The target was the small ribosomal subunit protein bS6 from Actinomycetota.

Target sequence: MREYEMMIILSPNVDERNLSTNVQKLLQVVPNEGGELEKVDIWGRRKLAYDINKHSEGIYVVVDMKATPATASELDRQLGLNEDVLRIKLLRREAK

Starting minibinder sequence: SLSYEEEEEILSKLISKVEKLVEKLKKMSKKEQEKAIEKFAKRAVRVLKKNGISFIDFAMDVMMQIDPGDSQKLYKRLMKKIEKEYNR

The two are predicted to dock like this:
């Protein structure tokens, strides 16, 4: 198991009322494959420093997780197919 | 080729310089801003190309690491100039 931080930018057009539940559904491959979602932090709607597909805002989600590299890769693949996910960046958490 | 860690370090340093430039731009006239943006864009592109880093990878990190706030227009101007220079 490795520790990852993942940043996700969602379309500003997603339904914010069910956002926490929908984000949890997007991340289910992690617990399903024996990993752990340590923290799911929804930062909310933020302005973008550069536009994505004509959007100047996005909804930011930061995820701290323990997962195998295979699970992290599968999550990245699943999110890349989701039309409500604008961008994904997988960030490794480094020990000091 | 660069490791993930090496590329991330280069990008983090460049992104810090982007933030510092935008803070300086707030205190400049439009004429001074345009000159500073052009000069920075050429330097930024040189760093990216020297290290084989695409503009898209750079822009993704900027979007992920920078909250532009009230400076969104300045960031967009700077990023568009960097993109234009990268594709020259």
């Amino acid at each position: 198991m490795r520790e990852y931080e993942m940043m996700i930018i969602l379309s500003p057009n997603v339904d914010e009322r069910n956002l926490s539940t929908n984000v949890q559904k997007l991340l289910q491959v992690v617990p399903n494959e024996g990993g752990e979602l340590e923290k799911v932090d929804i930062w909310g709607r933020r302005k973008l420093a550069y536009d994505i597909n004509k959007h100047s805002e996005g909804i930011y989600v930061v995820v701290d997780m323990k997962a195998t590299p295979a699970t992290a890769s599968e999550l990245d693949r699943q999110l890349g197919l989701n039309e409500d996910v604008l961008r994904i960046k997988l960030l490794r958490r480094e020990a000091k | 080729s660069l490791s993930y860690e090496e590329e991330e370090e280069i990008l983090s340093k460049l992104i810090s310089k982007v933030e510092k430039l935008v803070e300086k731009l707030k205190k400049m006239s439009k004429k001074e801003q345009e000159k500073a943006i052009e000069k920075f864009a050429k330097r930024a592109v040189r760093v990216l190309k020297k290290n084989g880093i695409s503009f898209i990878d750079f822009a993704m990190d900027v979007m992920m690491q920078i909250d532009p706030g009230d400076s969104q227009k300045l960031y967009k101007r700077l990023m568009k100039k960097i993109e234009k220079e990268y594709n020259r």

All structures and binding outcomes described here were predicted by computation, and none was measured.

Relative to the parent, initially the starting design, Q72E made the mutant a poorer predicted binder of the target. Q72, in the binder's helix 4, had rested against target K47 and hydrogen-bonded to the backbone of target L48 and S56. The mutant could not be placed reliably on the target. Glutamate is similar in size to glutamine but lacks its amide hydrogens, so it probably could not maintain those bonds.

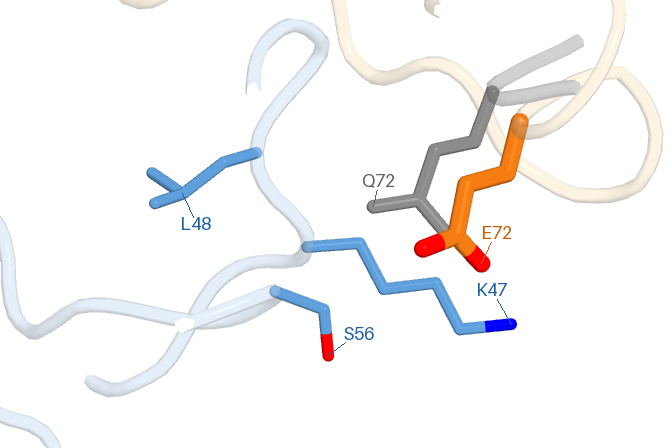
Q72E beside target K47, L48 and S56, with the old side chain in gray, the new one in orange and target residues in blue. Only one of the repeated predictions is pictured each time, with dashes for its possible hydrogen bonds; some don't hold up in repeat predictions, and the text doesn't count them.

Between P68W and the parent, the predicted advantage lay heavily with the parent. P68, in a binder loop, had packed against target K47 and A49, whereas the tryptophan mutant gave no dependable binding geometry. The large, rigid indole may have been too bulky for the space beside these residues.

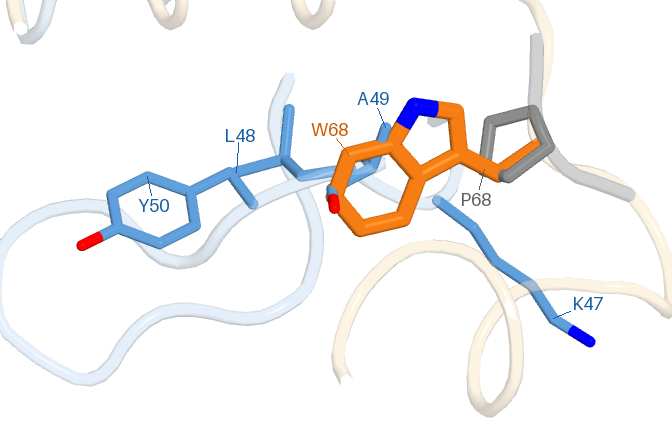
P68W laid onto the parent's pose, with target K47, L48, A49 and Y50.

In comparison to the parent, the binder carrying Q72G showed a predicted loss of affinity. Its position on the target was uncertain, but glycine has no side chain with which to cover target K47 or reach the backbone of L48 and S56. It may also have destabilized helix 4. Together with Q72E, this suggested that the glutamine amide itself was useful.

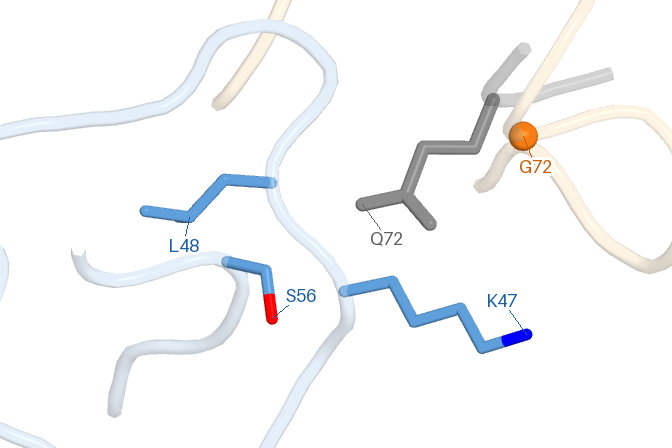
Q72G with target K47, L48 and S56.

The M64L mutant was predicted to bind on a par with the parent. M64, in binder helix 3, had contacted M7 and I9 on a target strand. Leucine kept both and also reached target K89, while binder E5 no longer lay near the like-charged target E94. One aliphatic side chain apparently stood in for another without net benefit.

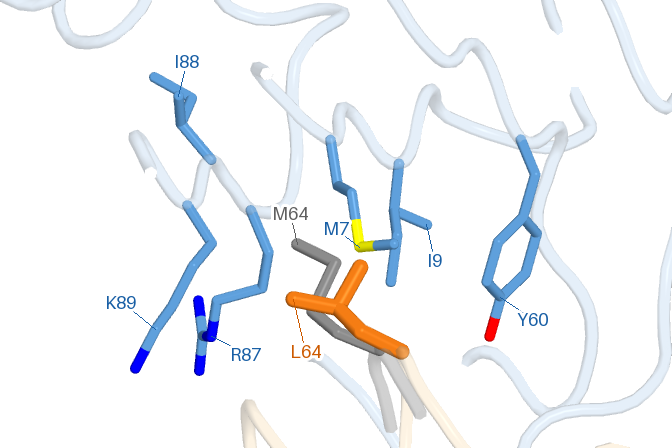
M64L with target M7, I9, Y60, R87, I88 and K89.

Relative to the parent, E8D gave an essentially equivalent predicted binder. E8, in binder helix 1, had only grazed target L91, and the shorter aspartate made no persistent contact. The mutation preserved the charge at a peripheral position, which probably explained its lack of effect.

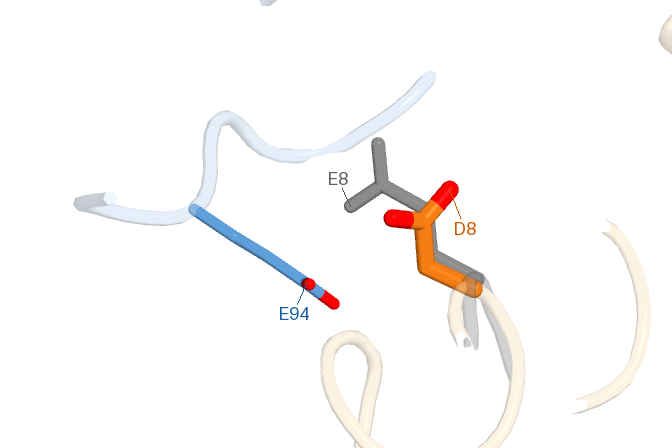
E8D with target E94, the parent laid onto the mutant's pose.

With Y75E set against the parent, the computed advantage went to the parent. Y75, in binder helix 4, had lain against A49 in a target loop, and no reliable complex emerged for the mutant. A charged carboxylate was presumably a poor substitute for an aromatic ring beside the alanine methyl group.

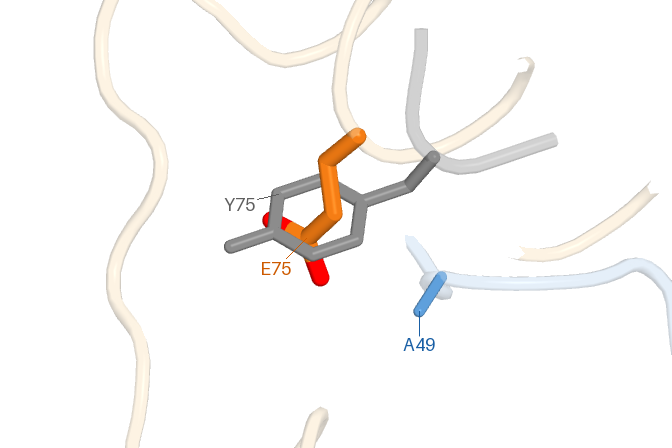
Y75E with target A49.

Compared with the parent, the binder carrying A59Y showed a large loss of predicted affinity. A59, in binder helix 3, had sat against the ring of target Y50. The mutant had no well-defined placement, so a clash could only be inferred: alanine allows a close approach between helix and target loop that tyrosine would probably obstruct.

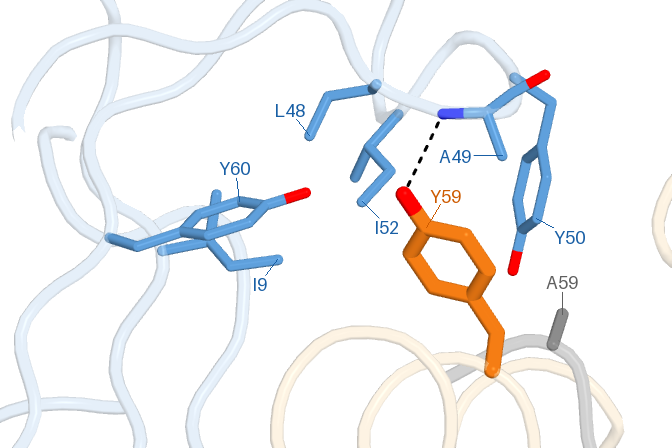
A59Y with target I9, L48, A49, Y50, I52 and Y60.

The M64S mutant was expected to bind about as tightly as the parent. Serine retained the contact with target M7 but gave up I9. Meanwhile, binder M63 gained a contact with target L48, and binder E5 was no longer close to target E94. These shifts may have offset the smaller side chain, or methionine may have contributed little in this parent.

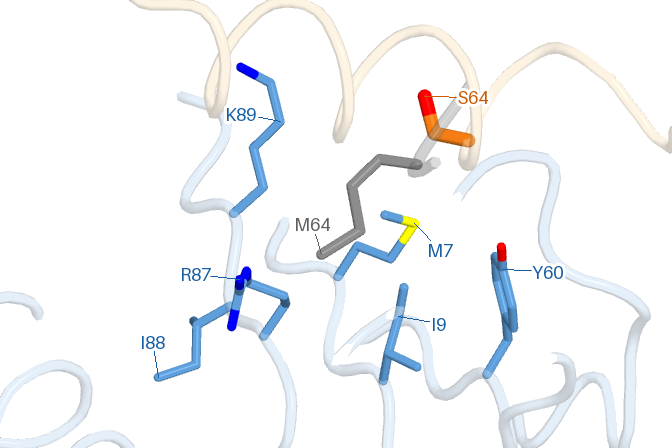
M64S with target M7, I9, Y60, R87, I88 and K89.

Relative to the parent, P68L made the mutant a far better predicted binder. Leucine kept the loop's contacts with target K47 and A49 and added L48. Nearby, binder M63 gained packing against target L48 and A49, and binder D57 against target K89. In exchange, M63 lost its contact with target I52 and its backbone hydrogen bond to target Y60, and binder Y75 left target A49. Leucine plausibly filled space that proline left open without the bulk of tryptophan, and may also have let the loop adjust. This mutant became the parent.

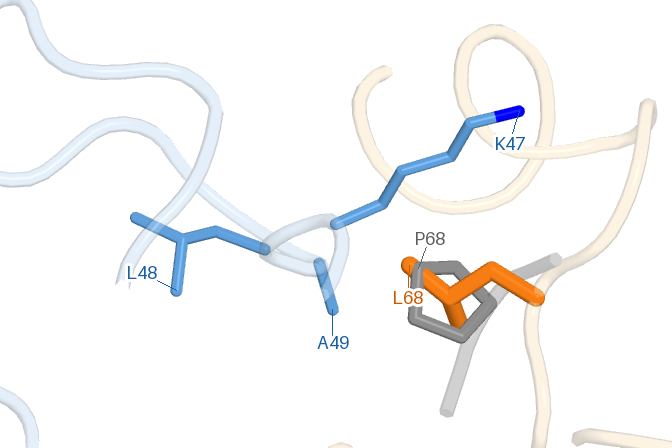
P68L with target K47, L48 and A49.

Between K76R and the new parent, predicted binding strongly favored the parent. K76, in binder helix 4, had formed a salt bridge with target D51 and a hydrogen bond with target S56. Arginine kept the salt bridge but traded S56 for a hydrogen bond to the backbone of target L48 and packing against A49 and Y50. The bond to S56 may have mattered, although the contacts alone did not explain so large a loss.

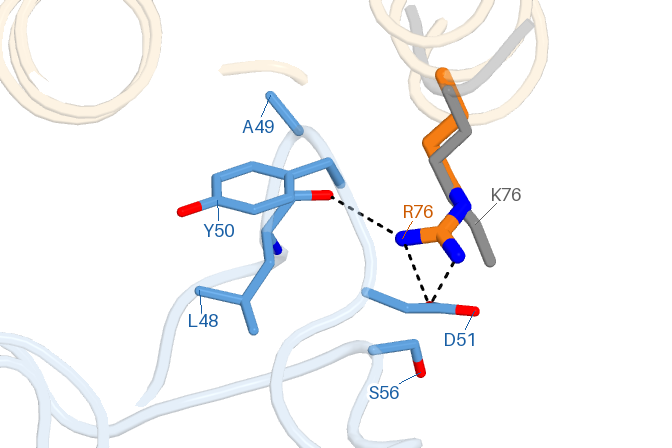
K76R with target L48, A49, Y50, D51 and S56.

In comparison to the parent, the binder carrying V62W showed a steep drop in computed affinity. V62, in binder helix 3, had made only glancing contact with target A49, and the mutant could not be positioned with confidence. Since there was little direct contact to lose, tryptophan more likely crowded the interface or disturbed the packing of the binder's own helices.

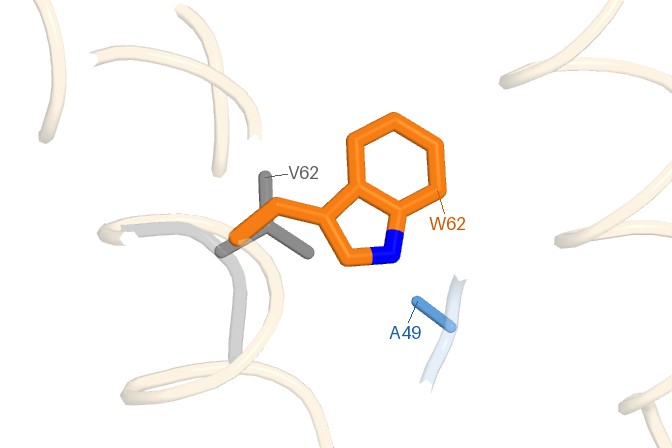
V62W with target A49.

The E5K mutant was modelled as binding roughly on a par with the parent. E5, in binder helix 1, had been close to the negatively charged target E94. Reversing the charge removed a possible repulsion, but lysine found no lasting partner on the target. The pairing of like charges therefore seemed to cost little, and E5 was retained.

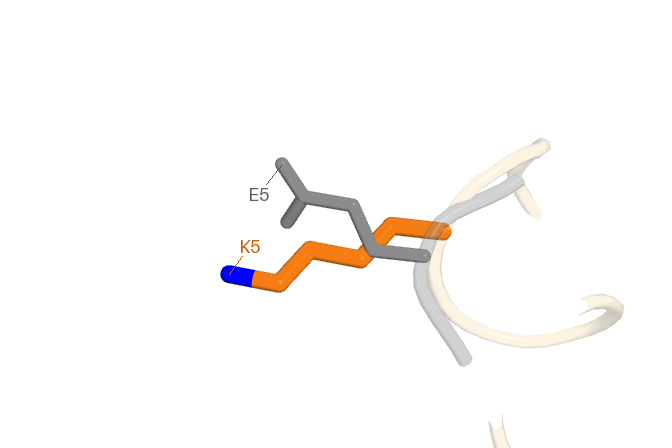
E5K, with no target residue close enough to be drawn.

Relative to the parent, M60G produced a far poorer predicted binder. M60, in binder helix 3, had spanned the target's strands, touching M7, I9, R87, I88 and K89. No trustworthy arrangement was obtained with glycine. A long, flexible, nonpolar side chain suits this mix of hydrophobic residues and the aliphatic stems of basic ones. Its removal probably left a gap and may have weakened the helix.

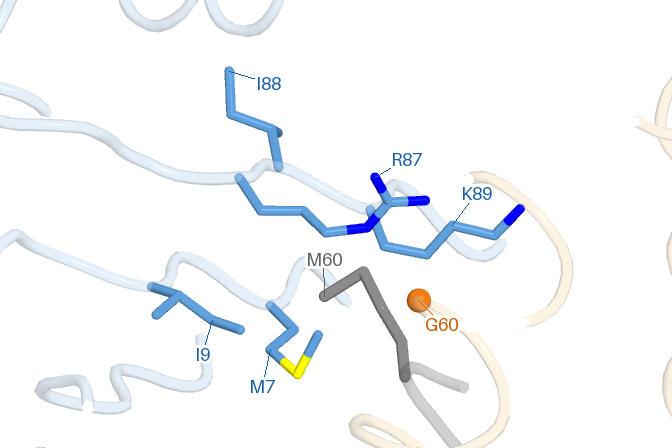
M60G with target M7, I9, R87, I88 and K89.

With D57H set against the parent, the parent held a large predicted advantage. D57, in binder helix 3, had packed against target K89 and made a backbone hydrogen bond to it, whereas histidine scarcely reached that residue. Losing these contacts, along with a negative charge near the lysine, was a plausible cause.

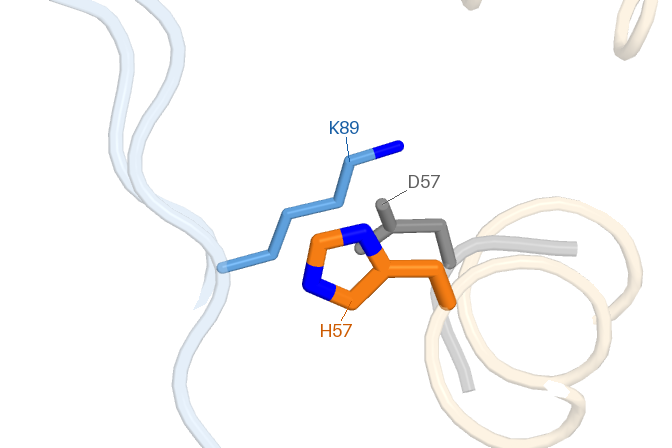
D57H with target K89.

Compared with the parent, the binder carrying Q72E, now alongside L68, showed a large predicted loss of affinity. Glutamate still lay against target K47 but no longer hydrogen-bonded to the backbone of L48 and S56. The backbone hydrogen bond from binder G69 to target K47 also disappeared, as did the bond from binder K76 to target S56. The glutamine amide thus appeared to support a wider polar network along this stretch of the target.

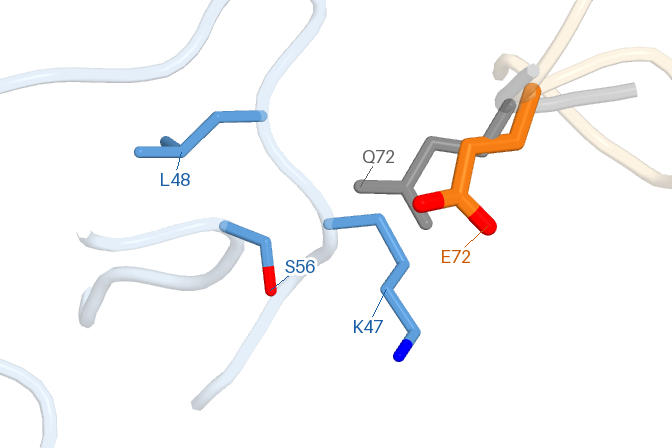
Q72E in the L68 parent, with target K47, L48 and S56.

The D67L mutant was predicted to bind much more loosely than the parent. D67, in the binder loop, had only brushed target R46, and the mutant's binding mode was unresolved. So slight a contact did not account for the result. Aspartate may have helped to shape the loop or offered longer-range attraction to the basic target residues R46 and K47.

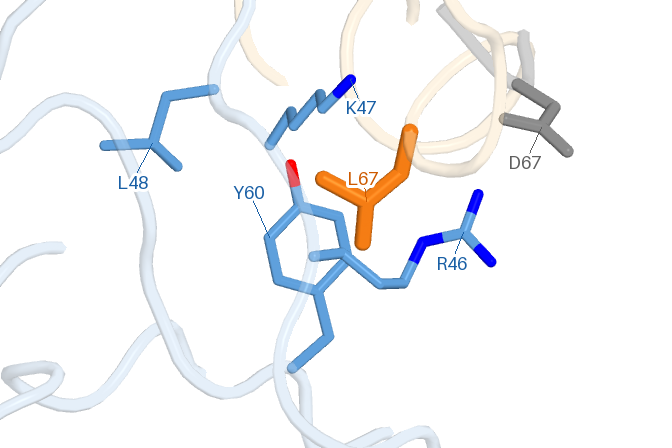
D67L laid onto the parent's pose, with target R46, K47, L48 and Y60.

Relative to the parent, M64F made the mutant a much stronger predicted binder. In this parent, binder M64 had contacted target M7, W43 and V62. Phenylalanine kept these and added target I9 and Y60, suggesting that its broad ring covered this hydrophobic, partly aromatic patch more completely. Leucine and serine, which lack such a ring, had been neutral, although both were tested before P68L. The mutant carrying P68L and M64F became the parent.

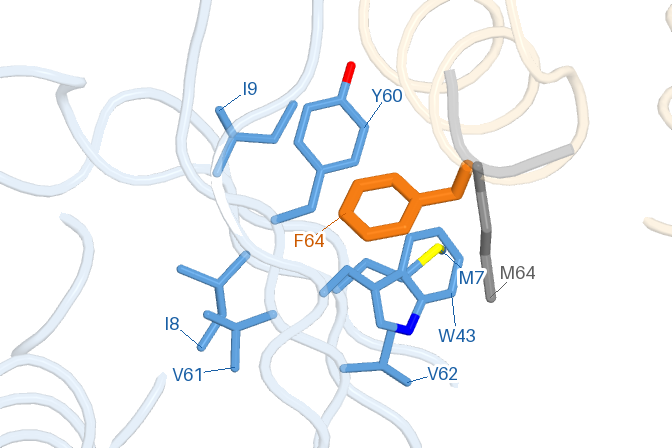
M64F with target M7, I8, I9, W43, Y60, V61 and V62.

Between K76Y and this parent, the predicted advantage stayed with the parent. Tyrosine packed against target Y50 and D51 and hydrogen-bonded to D51, but lost lysine's salt bridge to D51 and its bond to target S56. Binder L68 also lost contact with target K47 and L48, and binder G69 lost its backbone hydrogen bond to K47. The added aromatic packing apparently did not compensate for the missing charge and the loosened loop.

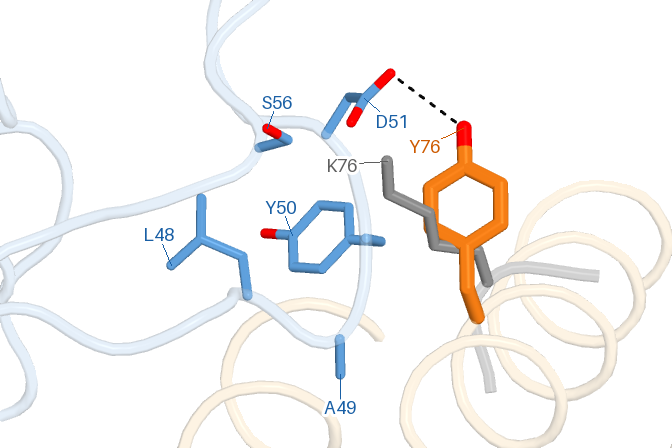
K76Y with target L48, A49, Y50, D51 and S56.

The best design overall carried P68L and M64F. Its interface was modelled with confidence, and it was predicted to bind far better than the starting design.

Final sequence: SLSYEEEEEILSKLISKVEKLVEKLKKMSKKEQEKAIEKFAKRAVRVLKKNGISFIDFAMDVMFQIDLGDSQKLYKRLMKKIEKEYNR

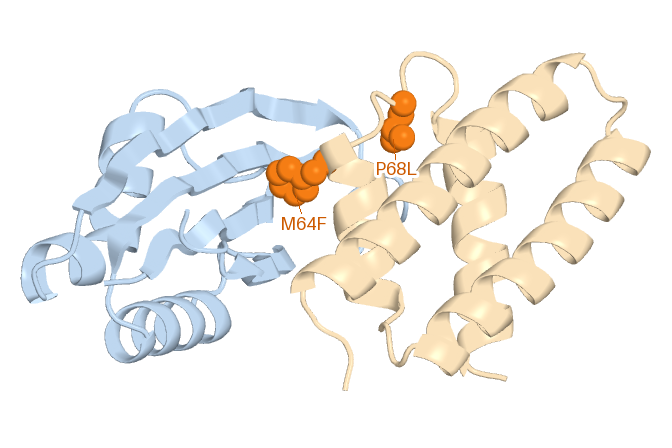
The whole final complex, with the target in pale blue, the binder in pale orange and the side chains introduced by M64F and P68L as orange spheres.

Taken together, the predictions favored a binder that laid nonpolar side chains from helix 3 across the target's strands. This meant a long side chain at binder position 60, where methionine reached target M7, I9 and R87 to K89, and an aromatic ring at position 64 against target M7, I9, W43, Y60 and V62. Binder M63, which was not mutated, linked this surface to the target loop at L48 to Y50. Against that loop, the preferred binder residues were a small alanine at position 59 and a medium-sized leucine at position 68.

The favored polar contacts were specific: binder Q72 for the backbone of target L48 and S56, binder K76 for target D51 and S56, and binder D57 beside target K89. Even the close substitutes glutamate at 72 and arginine at 76 lowered predicted affinity. The predictions also argued against tyrosine at binder position 59, tryptophan at 62 or 68, glycine at 60 or 72, leucine in place of D67 and, in the starting design, glutamate in place of Y75. The mutations at peripheral positions 5 and 8 made little difference.